User: A glutamate on a helix of my target, an addiction module antitoxin from Cyanobacteriota, faces both CDR1 and CDR2 of a nanobody. What surrounds it?

Target: MPNESPLVNIDLSPESKRNLRDLAKRYRNIRSDIEPVIEQIQVGDFIGDRISGLGEEYRIYKVRVKNSNIQKGKSGGYRLIYQVESPTSVLLLTIYSKSDQEDLTANDILDIINQV

Starting nanobody: DVQLVESGGGLVQAGGSLRLSCAASGFTVGTSRMYWGRQAPGKGREWVSFIAGSGGPTAYASSVKGRFTISRDNAKNTLYLQMNNLKPEDTALYYCAKIGGFFSNEPDSWGQGTQVTVSS

A model of the two together, with the target as the first chain:
């Protein structure tokens, strides 16, 4: 279609695809919960906390996202990890619910990158 | 059935303004990711502006940033492009499009377009 797009391309790792599929079975609002984050990234606003300990060559961010399907008592929102590959290309490395697992380490993230 | 009908084009002198409209049916503009594109004679299609479904982010091609504004009116189910300080290089067929996939940047529907001609 267009010769040049102002939007950042977002690709999903195999882990992201699996995890989104699995989370959607349990949390029906997941798409609406993550949509604002996805749209910010698509317009080039690389929001979130940059993950240290990976070296300067890896520009990887973590975003905390509210899980609107969790009852009161809160905690256990989503964590979305993505890599900025270029100003116009992003790879979603993984997404998980904090209620299901501990936060990933830098080595965990490198393992996901190597499986891409 | 998804339909997109653009209007508001015409002949305008350089420095002038136009507002394009894109009337939509078969889906809700207010919750859809949409964009304006254009195609000049003998050239490929070019992205002009994008608006998010969540009502948050917008984006603009560098050639129009600061001059064009994308917006929508949810009550009328209509997308707009306000074009100010028009230049001859803005001459093109302008069309609106709907992006279907949640992670995709590719349109799945678009209109026939409305011609904008900017004279010097």
């Amino acid at each position: 279609m267009p010769n040049e797009s102002p939007l950042v391309n977002i690709d999903l790792s195999p882990e992201s695809k699996r995890n989104l599929r699995d989370l959607a079975k349990r949390y029906r609002n997941i798409r609406s919960d993550i949509e604002p984050v996805i749209e910010q990234i698509q317009v080039g606003d690389f929001i979130g906390d940059r993950i240290s300990g990976l070296g300067e060559e890896y520009r990887i961010y973590k975003v905390r996202v509210k899980n609107s399907n969790i009852q009161k008592g809160k905690s256990g929102g989503y964590r979305l990890i993505y890599q900025v590959e270029s100003p116009t290309s992003v790879l979603l490395l993984t997404i998980y619910s904090k209620s299901d697992q501990e936060d990933l380490t830098a080595n965990d993230i490198l393992d996901i990158i190597n499986q891409v | 059935d998804v339909q997109l009908v653009e209007s508001g084009g015409g002949l305008v002198q350089a420095g002038g303004s136009l507002r394009l409209s894109c009337a939509a049916s078969g889906f809700t503009v207010g919750t859809s990711r949409m964009y304006w594109g254009r195609q000049a004679p003998g050239k490929g299609r070019e992205w002009v502006s994008f608006i998010a479904g969540s009502g948050g982010p917008t984006a603009y091609a560098s050639s129009v940033k600061g001059r064009f504004t994308i917006s929508r009116d949810n009550a009328k189910n209509t997308l707009y492009l306000q074009m100010n300080n028009l230049k001859p290089e803005d001459t093109a067929l302008y069309y609106c499009a709907k992006i279907g996939g949640f992670f995709s940047n590719e349109p799945d529907s678009w209109g026939q377009g409305t011609q904008v001609t900017v004279s010097s």

Expert: That is Glu39, numbering sequentially along each chain rather than by an antibody scheme. Nearby, CDR3 covers a hydrophobic patch including target Leu12, Leu20 and Ile38, while the framework meets the target's N-terminal loop. All structures and binding effects here are computed, and none has been tested experimentally.

User: Binder Phe103, in CDR3, rests on those three hydrophobic residues. What does Phe103Val do to the predicted strength of the complex?

Expert: Nothing notable, so the start remains the running best. Valine keeps target Leu12 and Ile38 but loses Leu20, and binder Ala59 leaves target Val43. A new backbone hydrogen bond to target Gln42 may compensate.

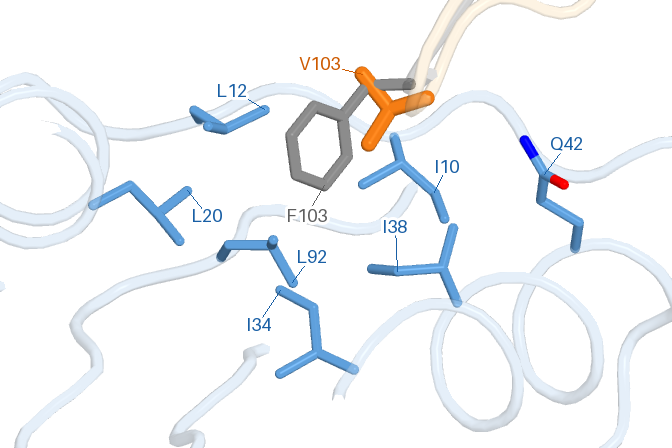
Phe103Val, with the old side chain gray, the new one orange, and target residues including Leu12, Leu20 and Ile38 blue. These views use one predicted model apiece and draw its polar contacts as dashes; a bond that most other predictions lack is treated as absent in the text.

User: Binder Ala52, in CDR2, sits against target Glu39. Is the Ala52Arg mutant predicted to strengthen or weaken binding?

Expert: Predicted to weaken it. No reliable bound arrangement emerges, but arginine may simply be too large here, despite its complementary charge.

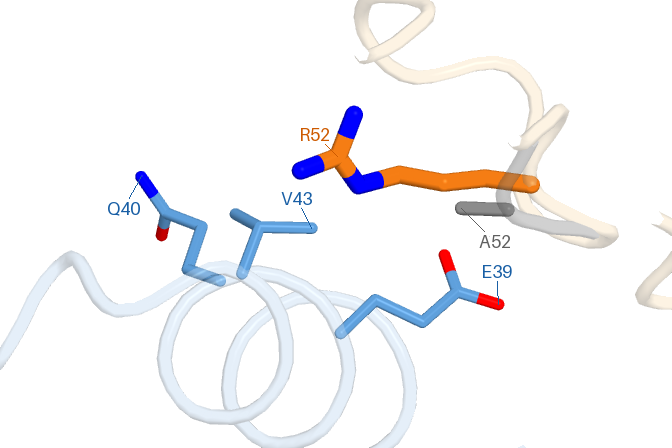
Ala52Arg with target Glu39, Gln40 and Val43.

User: Binder Phe50, in CDR2, touches target Leu7 and Val43. Does Phe50Met leave the predicted affinity intact?

Expert: Yes, though the edit is not kept. Methionine holds Leu7 and loses Val43, so a long, flexible hydrophobic side chain seems an adequate substitute for the ring.

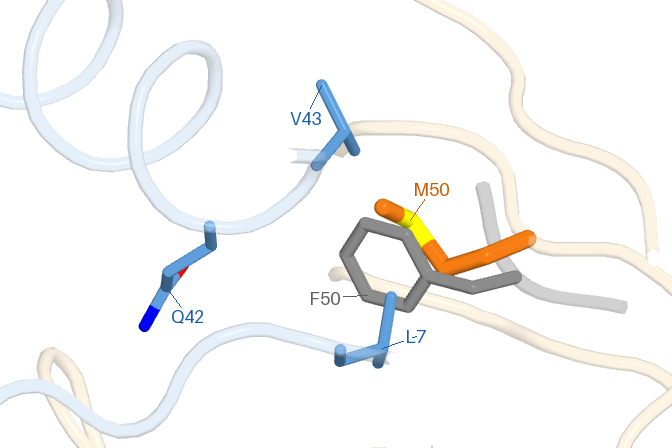
Phe50Met with target Leu7, Gln42 and Val43.

User: Binder Phe102, in CDR3, lies against target Arg31, Ile34, Glu35 and Ile38. What does Phe102Leu do to the modelled strength of the complex?

Expert: Strengthens it, and this mutant becomes the running best. Leucine touches the same four residues, so the contacts alone don't explain the gain. A smaller aliphatic side chain may fit this helical surface more comfortably.

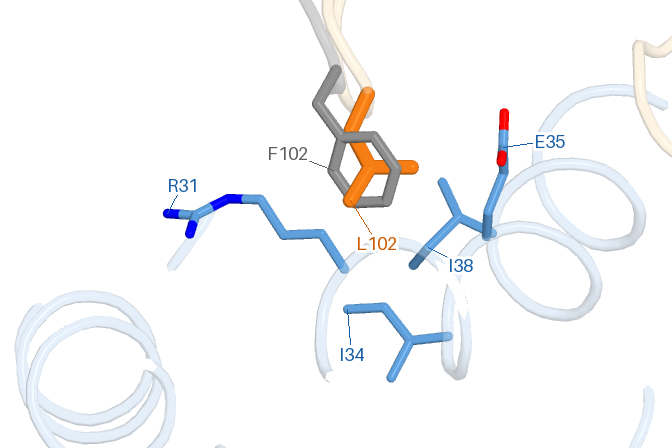
Phe102Leu with target Arg31, Ile34, Glu35 and Ile38.

User: Binder Ser54, in CDR2, touches target Pro36 and hydrogen-bonds to Glu39 through both backbone and side chain. Is Ser54Val predicted to strengthen or weaken binding?

Expert: Neither; predicted binding stays about the same. Valine keeps Pro36 and the backbone bond and adds target Glu35. That packing may offset losing the hydroxyl's bond and a salt bridge between binder Arg33 and Glu39.

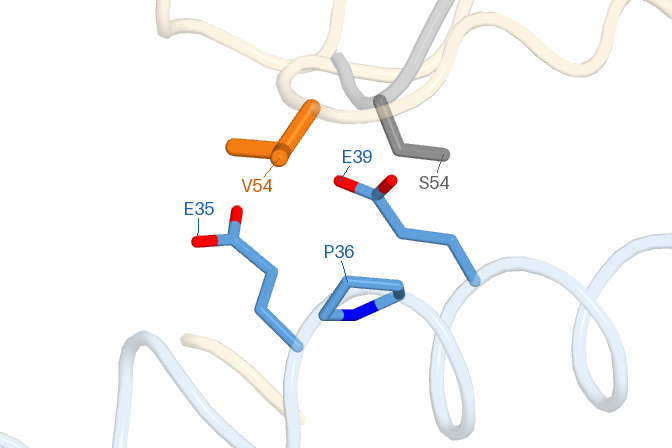
Ser54Val with target Glu35, Pro36 and Glu39.

User: Binder Leu102 now covers target Arg31, Ile34, Glu35 and Ile38. Does Leu102Met leave the computed affinity intact?

Expert: Yes, it is about level, and leucine stays. Methionine reaches the same residues and adds a backbone hydrogen bond to target Gln42, while binder Arg33 loses its salt bridge. Either nonaromatic hydrophobic side chain appears to fit.

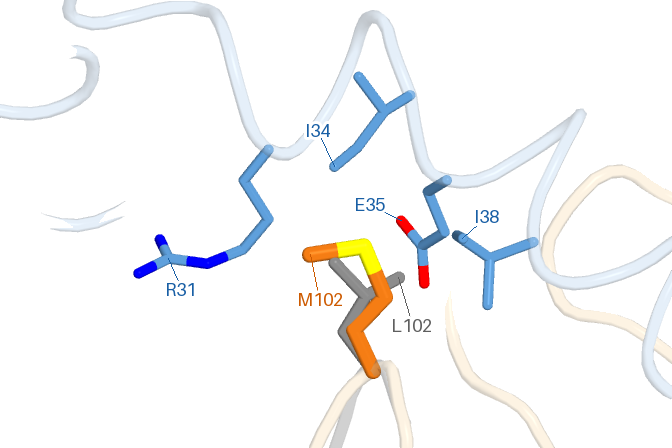
Leu102Met with target Arg31, Ile34, Glu35 and Ile38.

User: Binder Thr58, in CDR2, only grazes target Val43. What does Thr58Val do to the predicted strength of the complex?

Expert: Nothing notable. Valine makes no lasting contact with the target. A few contacts shift elsewhere, but this position is probably too peripheral for a swap of hydroxyl for methyl to matter.

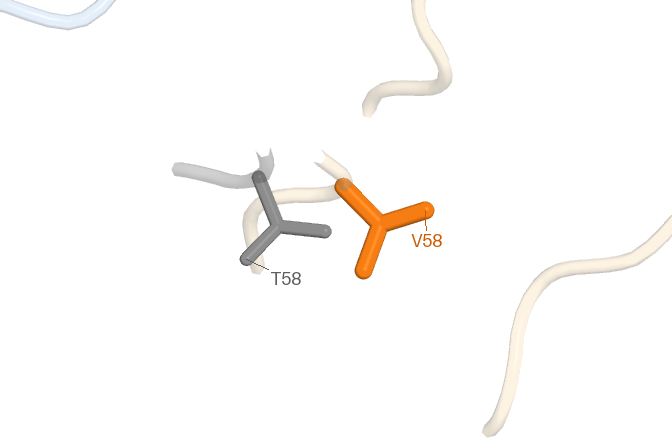
Thr58Val, with no target residue near enough to be drawn.

User: Back at binder Ala52, against target Glu39, is Ala52Lys predicted to strengthen or weaken binding?

Expert: Predicted to weaken it. Lysine still touches Glu39, but the nanobody shifts, gaining contacts on the target's N-terminal loop while binder Ser54 loses both hydrogen bonds to Glu39. Together with the arginine result, this suggests there is little room for a long side chain.

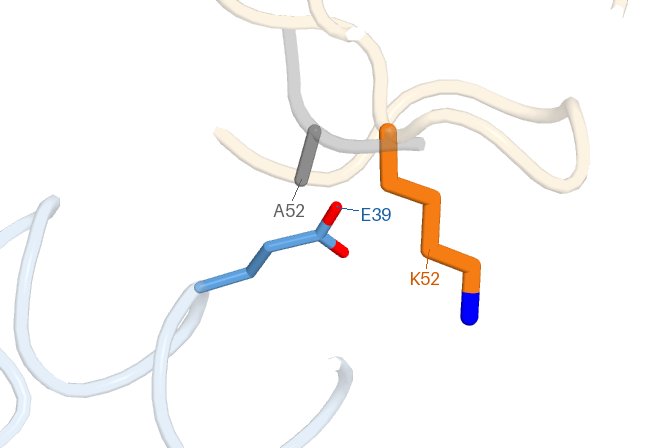
Ala52Lys with target Glu39.

User: Binder Phe103 spans target Leu12, Leu20 and Ile38. Does Phe103Gly leave the predicted affinity intact?

Expert: No, predicted affinity drops sharply, and the nanobody cannot be placed with confidence. Removing the side chain probably leaves the hydrophobic patch uncovered and makes CDR3 floppier.

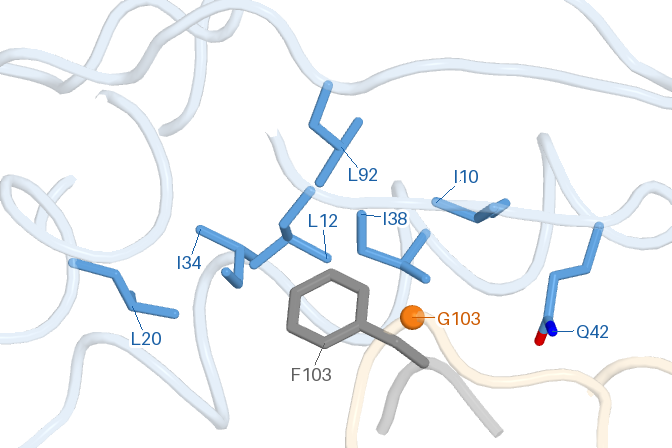
Phe103Gly with target residues including Leu12, Leu20 and Ile38.

User: With the same phenylalanine on that patch, what does Phe103Leu do to the modelled strength of the complex?

Expert: Weakens it. Leucine keeps target Leu12 and Ile38 and trades Leu20 for Ile10. Size alone can't explain this, since the smaller valine is tolerated. That mutant has Phe102 beside it rather than Leu102, which may matter, but the contacts don't settle it.

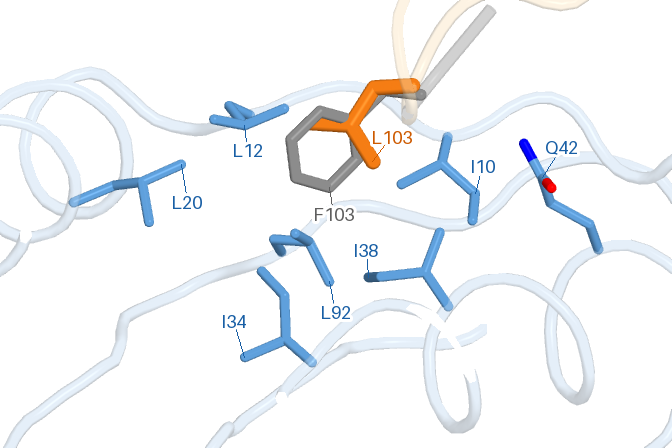
Phe103Leu with target residues including Ile10, Leu12, Leu20 and Ile38.

User: Binder Gly53, in CDR2, makes a backbone hydrogen bond to target Glu39. Is Gly53Asp predicted to strengthen or weaken binding?

Expert: Neither. The bond survives, although aspartate brings negative charge near target Glu35 and Glu39, and binder Arg33 and Ser54 each lose an interaction with Glu39. New contacts with target Met1 and Ser5 elsewhere may balance the cost.

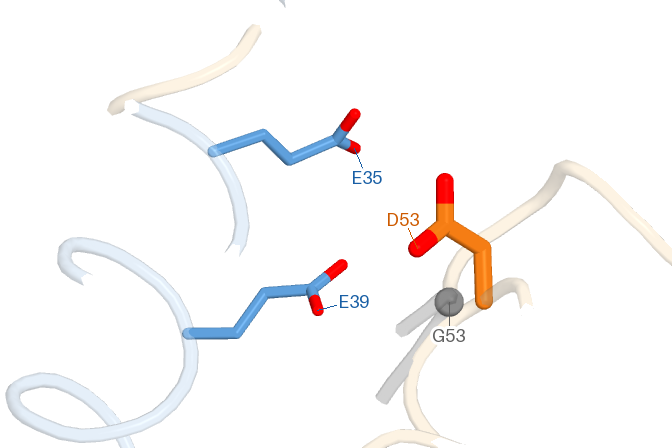
Gly53Asp with target Glu35 and Glu39.

User: Returning to binder Leu102, on target Arg31, Ile34, Glu35 and Ile38, does Leu102Tyr leave the expected affinity intact?

Expert: No, expected affinity falls steeply. There is no trustworthy pose to inspect. Since phenylalanine also trails leucine, a ring may fit awkwardly, and the added hydroxyl could crowd the site or be buried without a partner.

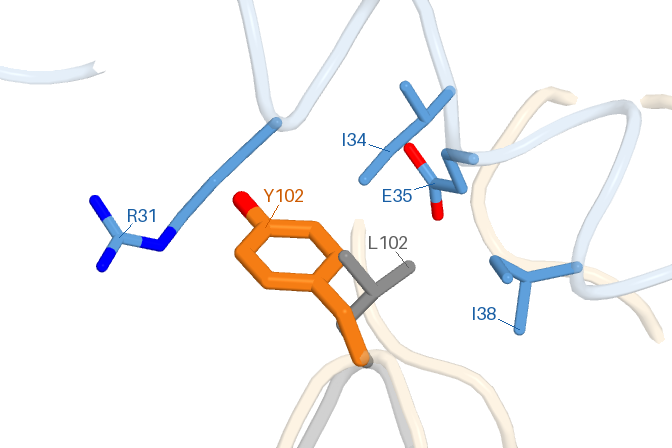
Leu102Tyr with target Arg31, Ile34, Glu35 and Ile38.

User: Binder Arg33, in CDR1, lies against target Glu39, forms a salt bridge with it and hydrogen-bonds to Gln42. What does Arg33Lys do to the predicted strength of the complex?

Expert: Strengthens it, so Lys33 joins Leu102 in the running best. Lysine keeps the Glu39 packing and the Gln42 bond without the salt bridge. The contacts don't account for the gain, though a slimmer tip may be easier to accommodate.

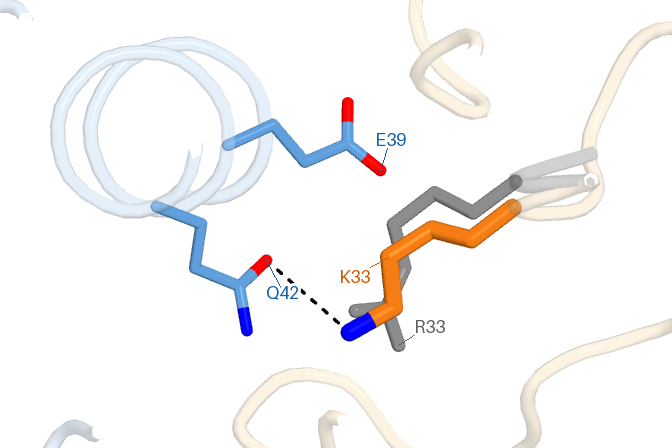
Arg33Lys with target Glu39 and Gln42.

User: With binder Lys33 reaching target Glu39 and Gln42, is Lys33Asn predicted to strengthen or weaken binding?

Expert: Predicted to weaken it, so lysine stays. Asparagine only brushes those two residues, probably because it lacks the reach of lysine or arginine. It also gives up a positive charge beside an acidic surface.

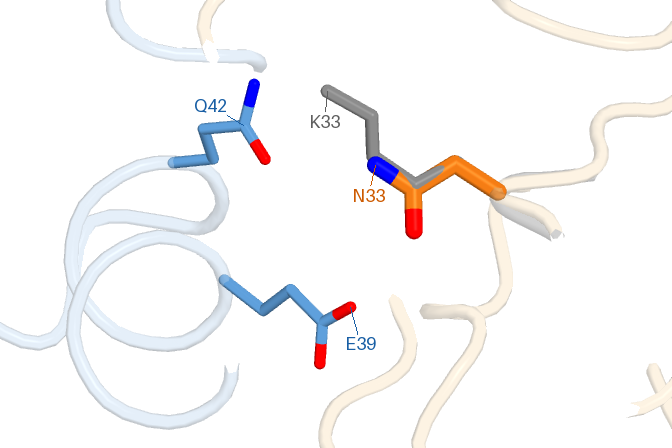
Lys33Asn with target Glu39 and Gln42.

User: Binder Phe103 still contacts target Leu12, Leu20 and Ile38. Does Phe103Tyr leave the computed affinity intact?

Expert: Yes, with no clear gain, so phenylalanine stays. Tyrosine holds Leu12 and Ile38 and exchanges Leu20 for target Leu92. Its ring probably covers the patch in much the same way, with room for the hydroxyl.

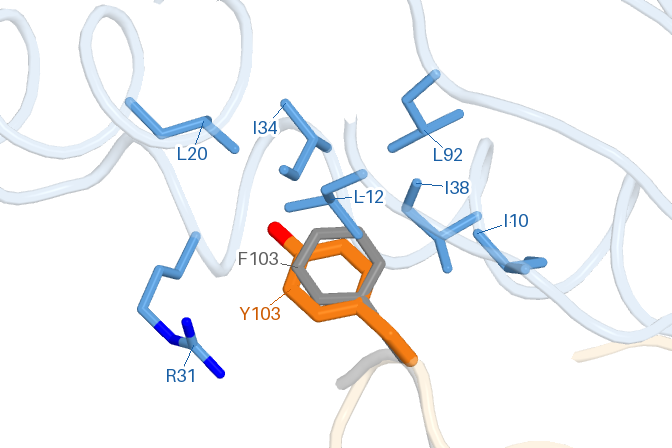
Phe103Tyr with target residues including Leu12, Leu20, Ile38 and Leu92.

User: Binder Asn105, in CDR3, touches target Leu7 and hydrogen-bonds to Gln42 and the backbone of Val8. What does Asn105Ile do to the modelled strength of the complex?

Expert: Strengthens it, and the edit enters the running best. Isoleucine gives up those hydrogen bonds but nestles against target Leu7, Val8, Asn9 and Gln42, while binder Leu102 gains a backbone bond to Gln42. Broader packing probably outweighs polar bonds that must compete with water.

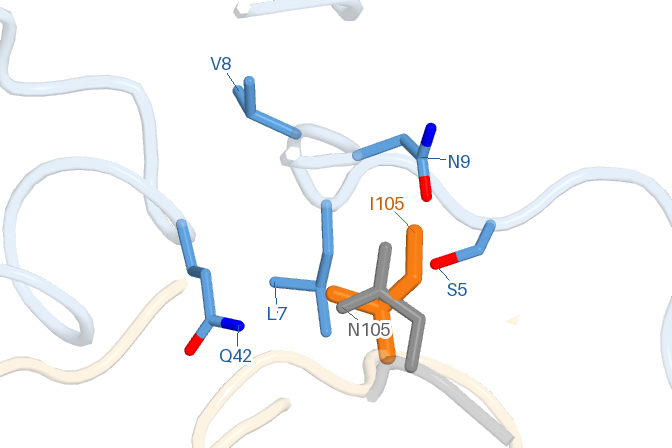
Asn105Ile with target Ser5, Leu7, Val8, Asn9 and Gln42.

User: Binder Phe50 bridges target Leu7 and Val43. Is Phe50Val predicted to strengthen or weaken binding?

Expert: Predicted to weaken it. Valine keeps only Leu7, but so does the tolerated methionine. Here binder Ile105 also loses target Val8 and Gln42, so a short side chain may give too little support to the neighbouring packing.

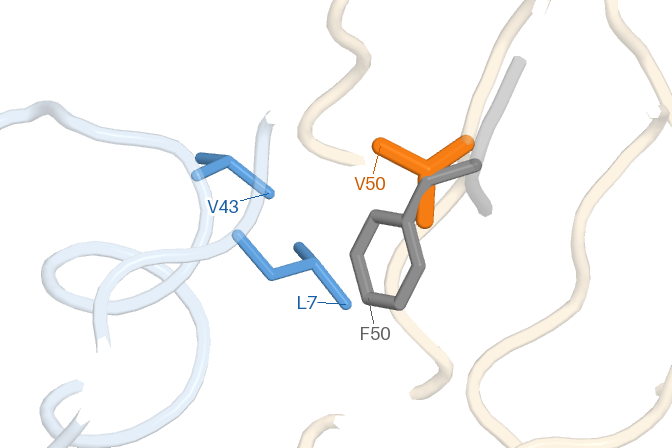
Phe50Val with target Leu7 and Val43.

User: Binder Pro57, in CDR2, rests on target Gln40 and Val43. Does Pro57Val leave the predicted affinity intact?

Expert: Yes, and the running best is unchanged. Valine retains Val43 and loses Gln40, suggesting that neither that contact nor the proline ring is essential.

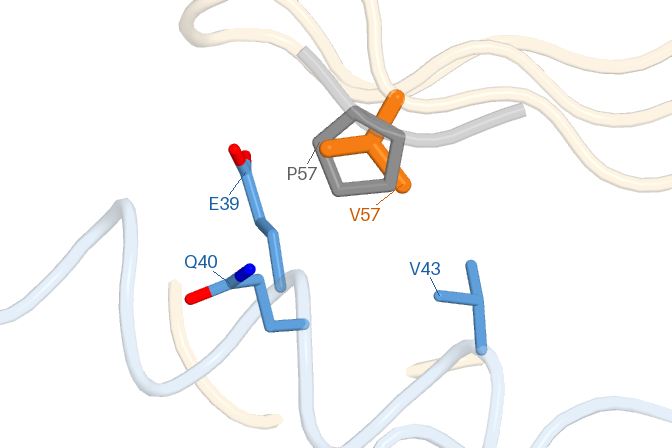
Pro57Val with target Glu39, Gln40 and Val43.

User: Which design ranks best overall?

Expert: Arg33Lys/Phe102Leu/Asn105Ile. It is predicted to bind far better than the start, with moderate confidence in the modelled interface.

Its sequence: DVQLVESGGGLVQAGGSLRLSCAASGFTVGTSKMYWGRQAPGKGREWVSFIAGSGGPTAYASSVKGRFTISRDNAKNTLYLQMNNLKPEDTALYYCAKIGGLFSIEPDSWGQGTQVTVSS

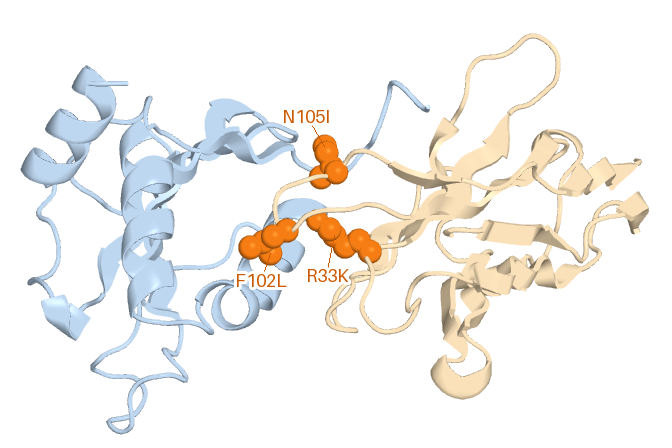
The whole final complex, target pale blue and binder pale orange, with the Arg33Lys/Phe102Leu/Asn105Ile side chains as orange spheres.

User: What does this target want from a binder?

Expert: The predictions favor a hydrophobic CDR3 whose backbone hydrogen-bonds to target Gln42. That means leucine or methionine at binder position 102 against the helix, phenylalanine or tyrosine at 103 over target Leu12 and Ile38, and isoleucine at 105 along target Leu7 to Asn9. Valine at 103 holds up beside Phe102 but is untested beside Leu102.

Around target Glu39, they favor a long, positive side chain at binder position 33, preferably lysine, and a small alanine at 52, which seems to let the CDR2 backbone approach the glutamate. Binder position 50 suits a sizeable hydrophobic residue such as phenylalanine or methionine, while 53, 54, 57 and 58 each tolerate the one edit tried.

The predictions argue most strongly against tyrosine at binder position 102 and glycine at 103. They also disfavor leucine at 103, long basic residues at 52, and shortening 33 to asparagine or 50 to valine.